The target was a response regulator from Gracilimonas.

Target sequence: MMSSKPVILYIDDEHINLFLFGRLMDKYFEVLTASSGPEGLRKLDEHPEIKVVITDLRMPKMDGLEFVEKAKSKFNDRPYLILSGFEKSDEVKEAIDEGLVQEYIQKPYSSEVVANRILESIPS

Starting minibinder: DAKELMKLYDAIKKKRPSKAERKAYFDMMFEYIDDLREQNPDLSEEDEAILERVERLMRDQLARQ

Predicted structure:
Amino acid sequence: MMSSKPVILYIDDEHINLFLFGRLMDKYFEVLTASSGPEGLRKLDEHPEIKVVITDLRMPKMDGLEFVEKAKSKFNDRPYLILSGFEKSDEVKEAIDEGLVQEYIQKPYSSEVVANRILESIPS
Amino acid sequence: DAKELMKLYDAIKKKRPSKAERKAYFDMMFEYIDDLREQNPDLSEEDEAILERVERLMRDQLARQ
Repeated sequence: MMSSKPVILYIDDEHINLFLFGRLMDKYFEVLTASSGPEGLRKLDEHPEIKVVITDLRMPKMDGLEFVEKAKSKFNDRPYLILSGFEKSDEVKEAIDEGLVQEYIQKPYSSEVVANRILESIPS
Repeated sequence: DAKELMKLYDAIKKKRPSKAERKAYFDMMFEYIDDLREQNPDLSEEDEAILERVERLMRDQLARQ
């Protein structure tokens, strides 16, 4: 285990998802959460220590891709991942090809698989 | 805490999830319950009864589909 747990941010408008992700990932990471894109942007402003950002794709008002575009325009020194229950759309594939989104992880997930994917995304 | 799990189960039911969505939620809840027992080997009788009740309810839901 690393000497201190990396700080990550998870954005999802569904409280059930925020709760479960936070509880399952707590043994691997220090987990910050946000229930909307705008809250996620504020958390990034407040917490420069965030190493990885994970967002749900489908959220009201500001979806995950719009969130990543806005977030990365100011915070481009850390990876952005999507965690979604849907198959990759052509738009998401293009975002990955362009380097906007580093990885797409499809639900359902095991906590160990997701944690390993997040750890692998942290630059060495 | 254990009582929060019963509220979570009820919230998932109210969402009327698809069979696949329900299984995904319940699989994560089973994992969380396993973690709670591992981290808290001396759970009270009351807390253990709540966990067992939630587990039974989830298993019943998955079996019916």

Every structure and outcome described here came from a model's prediction, and none was measured in an experiment.

The first round made two replacements in the binder, I to W at position 12 and Y to N at position 25. Predicted affinity stayed about the same. In the first helix, the tryptophan rested against the target's I16, as the isoleucine had. In the second helix, position 25 traded its packing on I16 for a hydrogen bond to the target's N17. Elsewhere, some packing was gained and some lost, so the changes may have cancelled out. The starting design remained the incumbent, the best so far and the base for further replacements.

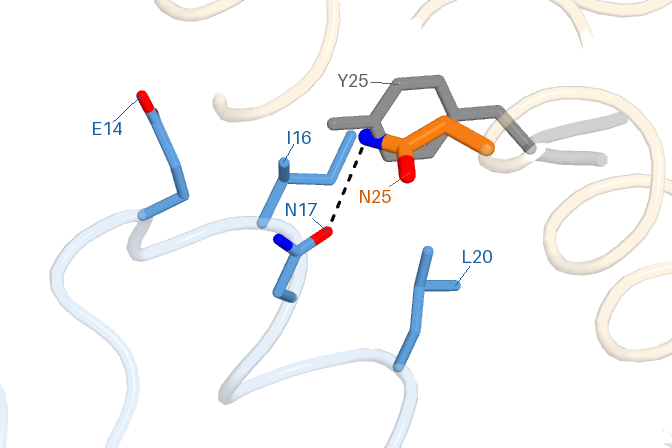
Y to N at position 25, with the old side chain in gray, the new one in orange and target E14, I16, N17 and L20 in blue. These views use one predicted model apiece and draw its polar contacts as dashes; only those that persist from model to model count as bonds in the text.

Round two tried A to K at position 20, and the modelled interaction was essentially unchanged. This alanine in the second helix had no steady contact with the target, and the longer lysine only grazed the target's Q106. The replacement was set aside.

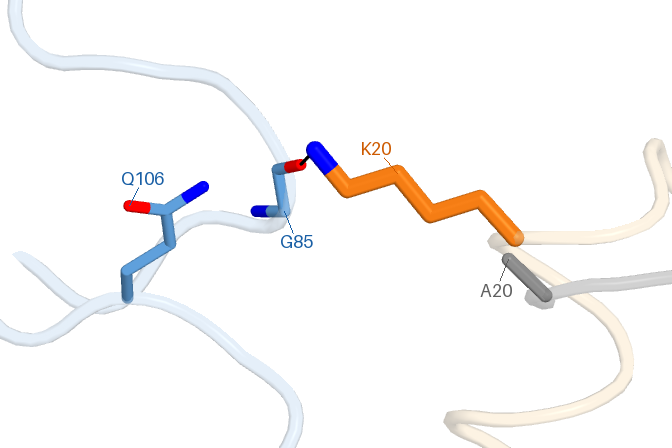
A to K at position 20, with target G85 and Q106.

Round three combined A to E at position 24 with F to A at position 26, both in the second helix. Predicted affinity was higher. Where A24 had lacked a steady partner, the glutamate lay against the target's K107. An acidic side chain suits a lysine neighbour, although the model showed packing and no salt bridge. Position 26 made no lasting contact in either form. The binder's Y32 also gained packing on target L20, while its K15 lost packing on target I16. E24 offered the more obvious explanation, but neither replacement was tested alone. Both went into the new incumbent.

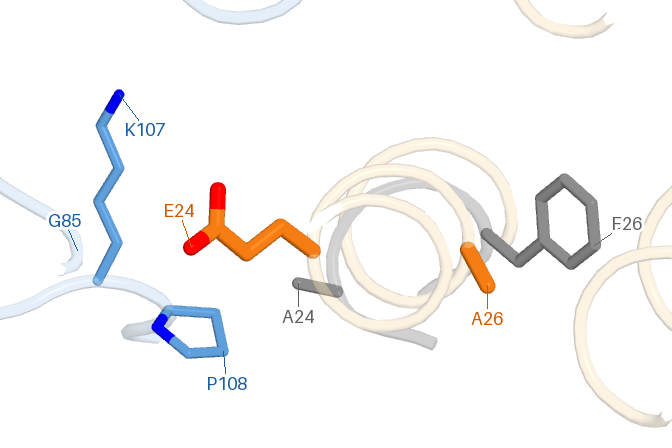
A to E at position 24 and F to A at position 26, with target G85, K107 and P108.

In round four came M to Q at position 28 and E to A at position 31. The modelled interaction got far weaker. From the incumbent's second helix, M28 had pressed against target L20 and L24, while E31 touched L24 and hydrogen-bonded to both the backbone and side chain of target S111. The variant could not be placed reliably on the target, and this round could not divide the blame.

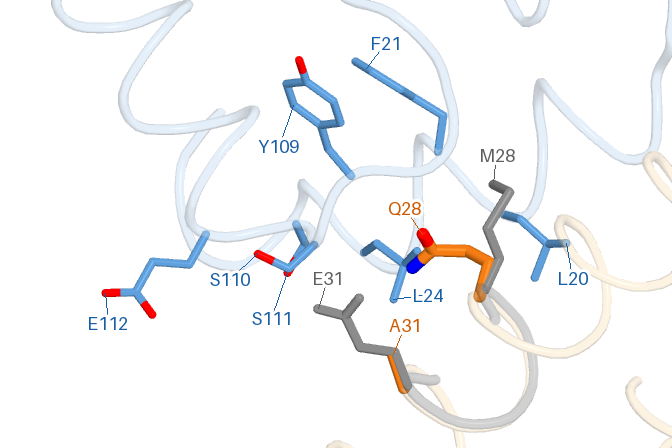
M to Q at position 28 and E to A at position 31, overlaid on the earlier pose, with target L20, L24, Y109 and S111.

Round five changed E to H at position 4, in the first helix. This design was superior by the score. The glutamate had packed against the target's F19, whereas the histidine only brushed it, so the contacts did not explain the gain. Removing a negative charge beside a nonpolar ring may have helped. H4 joined E24 and A26 in the incumbent.

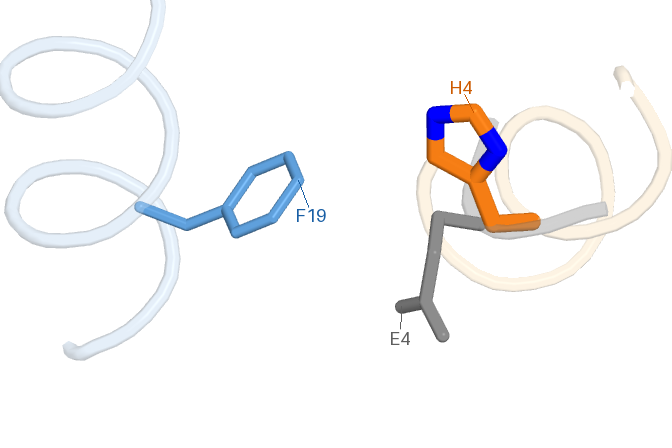
E to H at position 4, with target F19.

Round six tested M to Q at position 28 alone, and predicted affinity was far lower. In this incumbent, the methionine nestled among the target's L20, L24 and Y109; with glutamine, the model found no convincing binding arrangement. Glutamine is similar in length but ends in a polar amide, which probably suited that hydrophobic patch poorly.

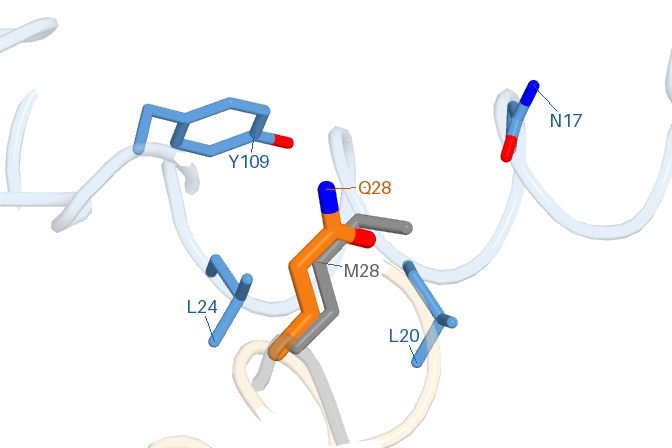
M to Q at position 28, overlaid on the earlier pose, with target N17, L20, L24 and Y109.

The seventh round, M to T at position 29, proved far inferior by the score. The binder's M29 had touched target L20 in the starting design but had no steady contact in the incumbent. Even so, the variant's placement became uncertain. Threonine branches close to the backbone and is less at home in helices, so it may have unsettled the second helix.

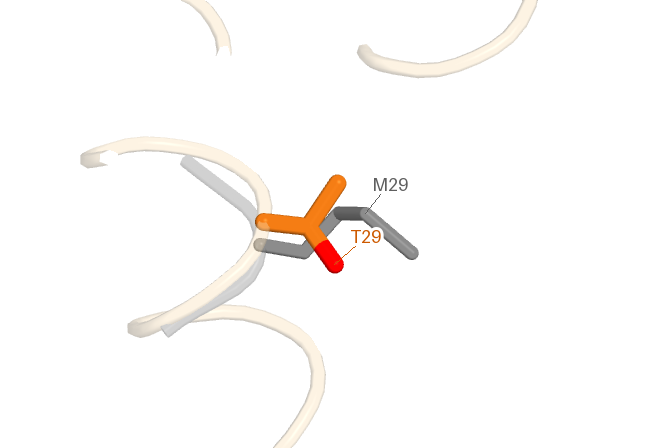
M to T at position 29, overlaid on the earlier pose, with no target residue close enough to draw.

With P to A at position 17, in round eight, the modelled interaction became much weaker. The proline sat in a binder loop with no regular hold on the target, yet without it no dependable complex emerged. Perhaps its rigid ring had helped set the angle between the first two helices.

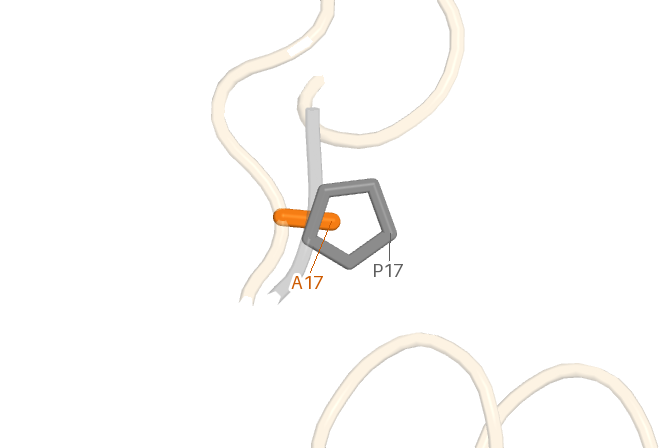
P to A at position 17, overlaid on the earlier pose, with no target residue in range.

Round nine brought Y to L at position 25. Predicted affinity was much lower. Both side chains packed against the target's I16, so the contacts left the loss unexplained. Nor could an aromatic ring be called essential, since asparagine had been tolerated here in round one, albeit alongside W12 in an earlier design.

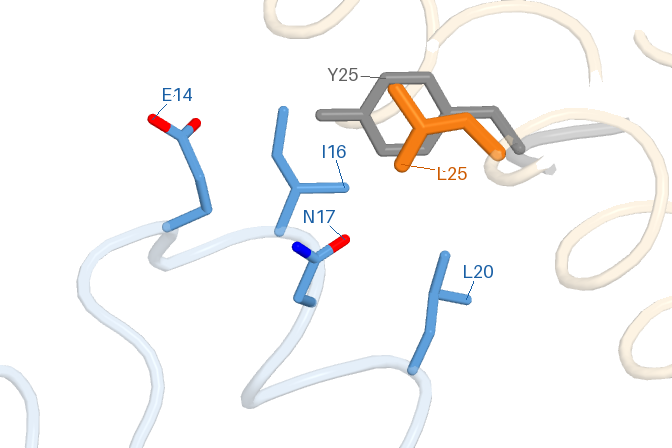
Y to L at position 25, with target E14, I16, N17 and L20.

Round ten paired A to K at position 20 with M to Q at position 28. By the score, the pair was greatly inferior. The model could not settle where the binder sat. Glutamine alone had done the same, so losing the methionine's fit against target L20, L24 and Y109 seemed explanation enough.

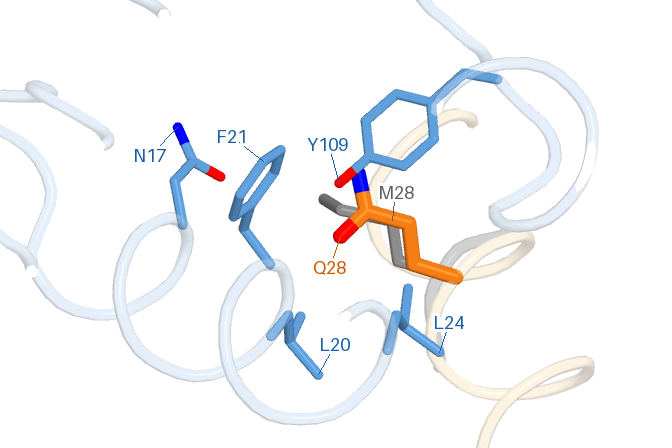
M to Q at position 28, overlaid on the earlier pose, with target L20, F21, L24 and Y109.

Round eleven joined Y to L at position 25 and M to Q at position 28, and the modelled interaction got far weaker. The leucine only skimmed target I16, N17 and L20. The glutamine still reached target L20 and L24 but lost Y109, and the binder's D27 came away from target P108. Each replacement had been harmful alone, and neither rescued the other.

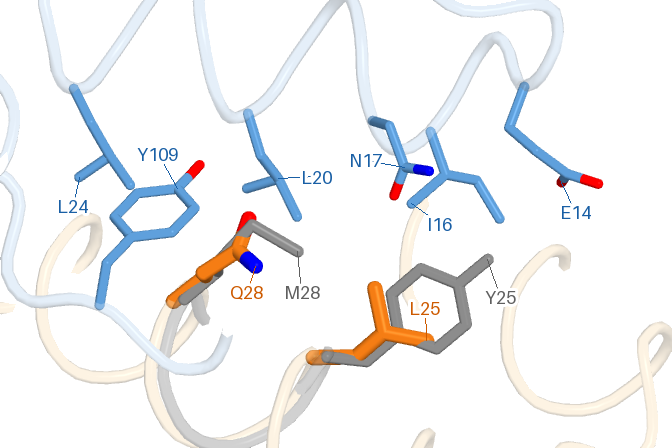
Y to L at position 25 and M to Q at position 28, with target I16, N17, L20, L24 and Y109.

In round twelve, E to Q at position 21 accompanied E to P at position 45. Predicted affinity hardly moved. Neither position engaged the target steadily, before or after. Proline often disrupts helices, but this spot in the third helix apparently tolerated it. The incumbent stood.

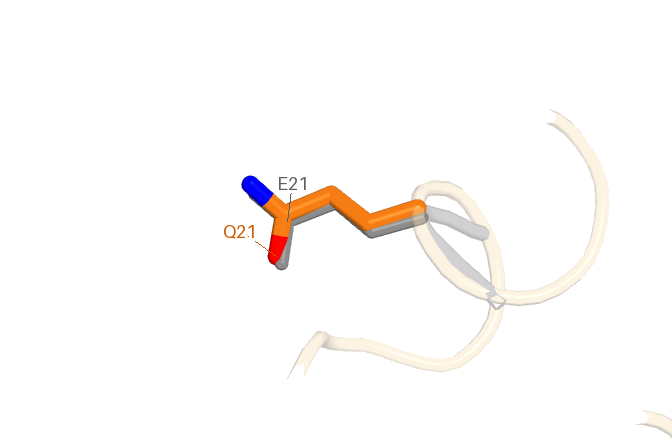
E to Q at position 21, with no target residue near enough to show.

Round thirteen took E to A at position 31 by itself. The result was far inferior by the score. Alanine's methyl group could not reproduce the glutamate's hydrogen bonds to target S111 and offered less reach toward target L24. That probably explained why the binder no longer had a trustworthy placement. Either half of round four was therefore damaging alone.

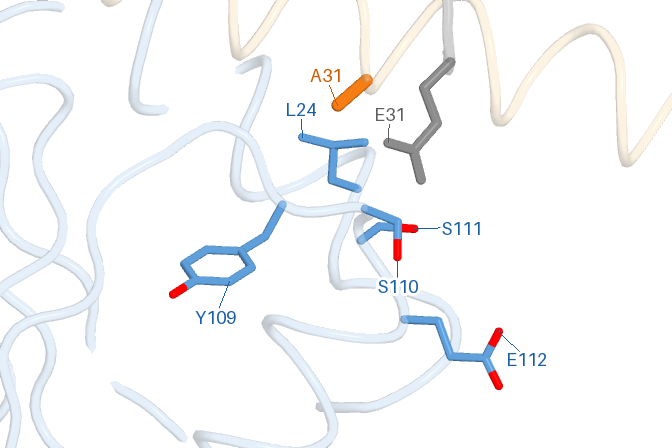
E to A at position 31, with target L24, Y109, S110, S111 and E112.

Round fourteen coupled A to K at position 20 with R to E at position 53, and predicted affinity came out far lower. Neither original residue had a steady target contact, yet the bound arrangement became doubtful. Since K20 had been harmless in round two, suspicion fell on the charge reversal in the third helix, which may have disturbed the binder's own fold.

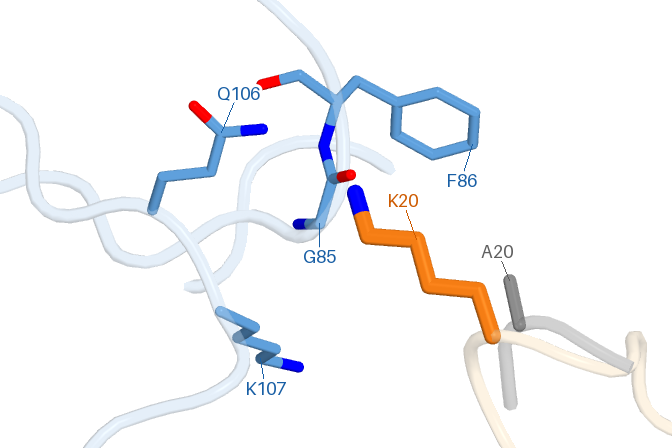
A to K at position 20, overlaid on the earlier pose, with target G85, F86, Q106 and K107.

For round fifteen, the replacements were M to Q at position 28 and I to L at position 50. The modelled interaction was much weaker. The binder's I50, in the third helix, had no stable target contact, and the variant could not be positioned with confidence. This conservative swap evidently did not make up for losing M28.

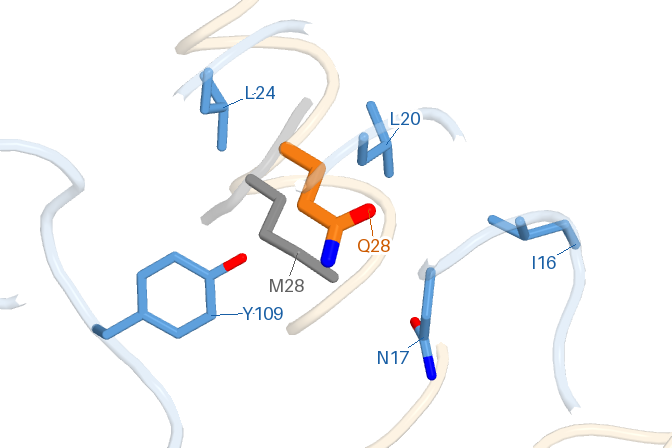
M to Q at position 28, overlaid on the earlier pose, with target I16, L20, L24 and Y109.

Round sixteen introduced A to R at position 11 and E to R at position 31. Predicted affinity was far lower. The binder's small A11 had fitted against target I16, and its E31 had held target S111; with the arginines, no reliable complex was predicted. Arginine may have crowded the first site, and it cannot accept hydrogen bonds as glutamate does, but the two effects were not separated.

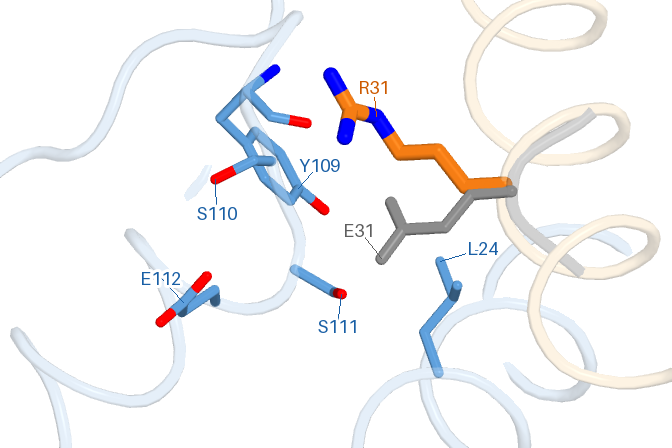
E to R at position 31, with target L24, Y109, S110, S111 and E112.

Round seventeen applied A to K at position 20 alone, and the design was about level with the incumbent by the score. The lysine now leaned on the target's G85, a contact the alanine had lacked, but it brought no clear benefit and was not kept. Its neutrality in this background pointed more firmly to the binder's E53 as the trouble in round fourteen.

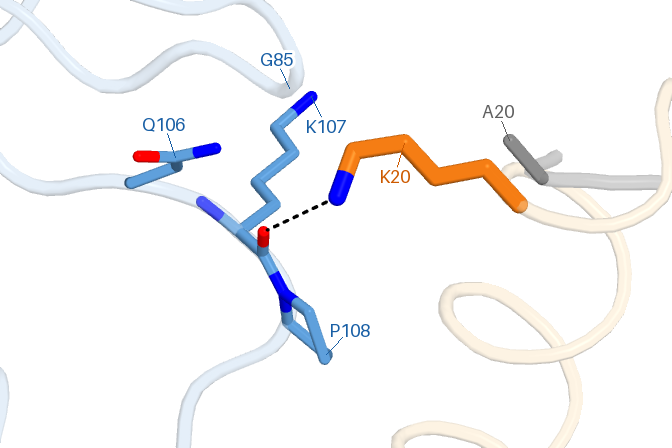
A to K at position 20, with target G85, Q106, K107 and P108.

The best design overall was the incumbent from round five, carrying E to H at position 4, A to E at position 24 and F to A at position 26. Its predicted affinity was far higher than that of the starting design, and its interface was modelled with confidence.

Final sequence: DAKHLMKLYDAIKKKRPSKAERKEYADMMFEYIDDLREQNPDLSEEDEAILERVERLMRDQLARQ

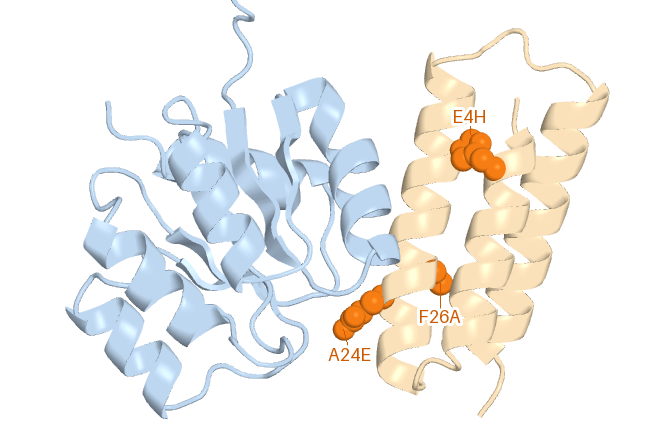
The whole final complex, with the target in pale blue, the binder in pale orange and the side chains that differ from the start as orange spheres.

So what did this target want? The predictions favored a hydrophobic centre, with the binder's M28 against target L20, L24 and Y109. The binder's L8 and Y32 covered target F19 and L20, while its A11, I12 and Y25 gathered around target I16. Around that centre they favored matched polar partners, above all binder E31 accepting hydrogen bonds from target S111. Binder K15 and D35 formed salt bridges with target E14 and K27 respectively, although they, like L8 and Y32, were never varied. Histidine was preferred to glutamate at binder position 4, and E24, beside target K107, was favored together with A26.

The predictions argued against glutamine at binder position 28, leucine at 25 and giving up the glutamate at 31. They also favored keeping the binder's P17, M29 and probably R53, which had no steady target contact in the final design but may have held the binding helices in shape.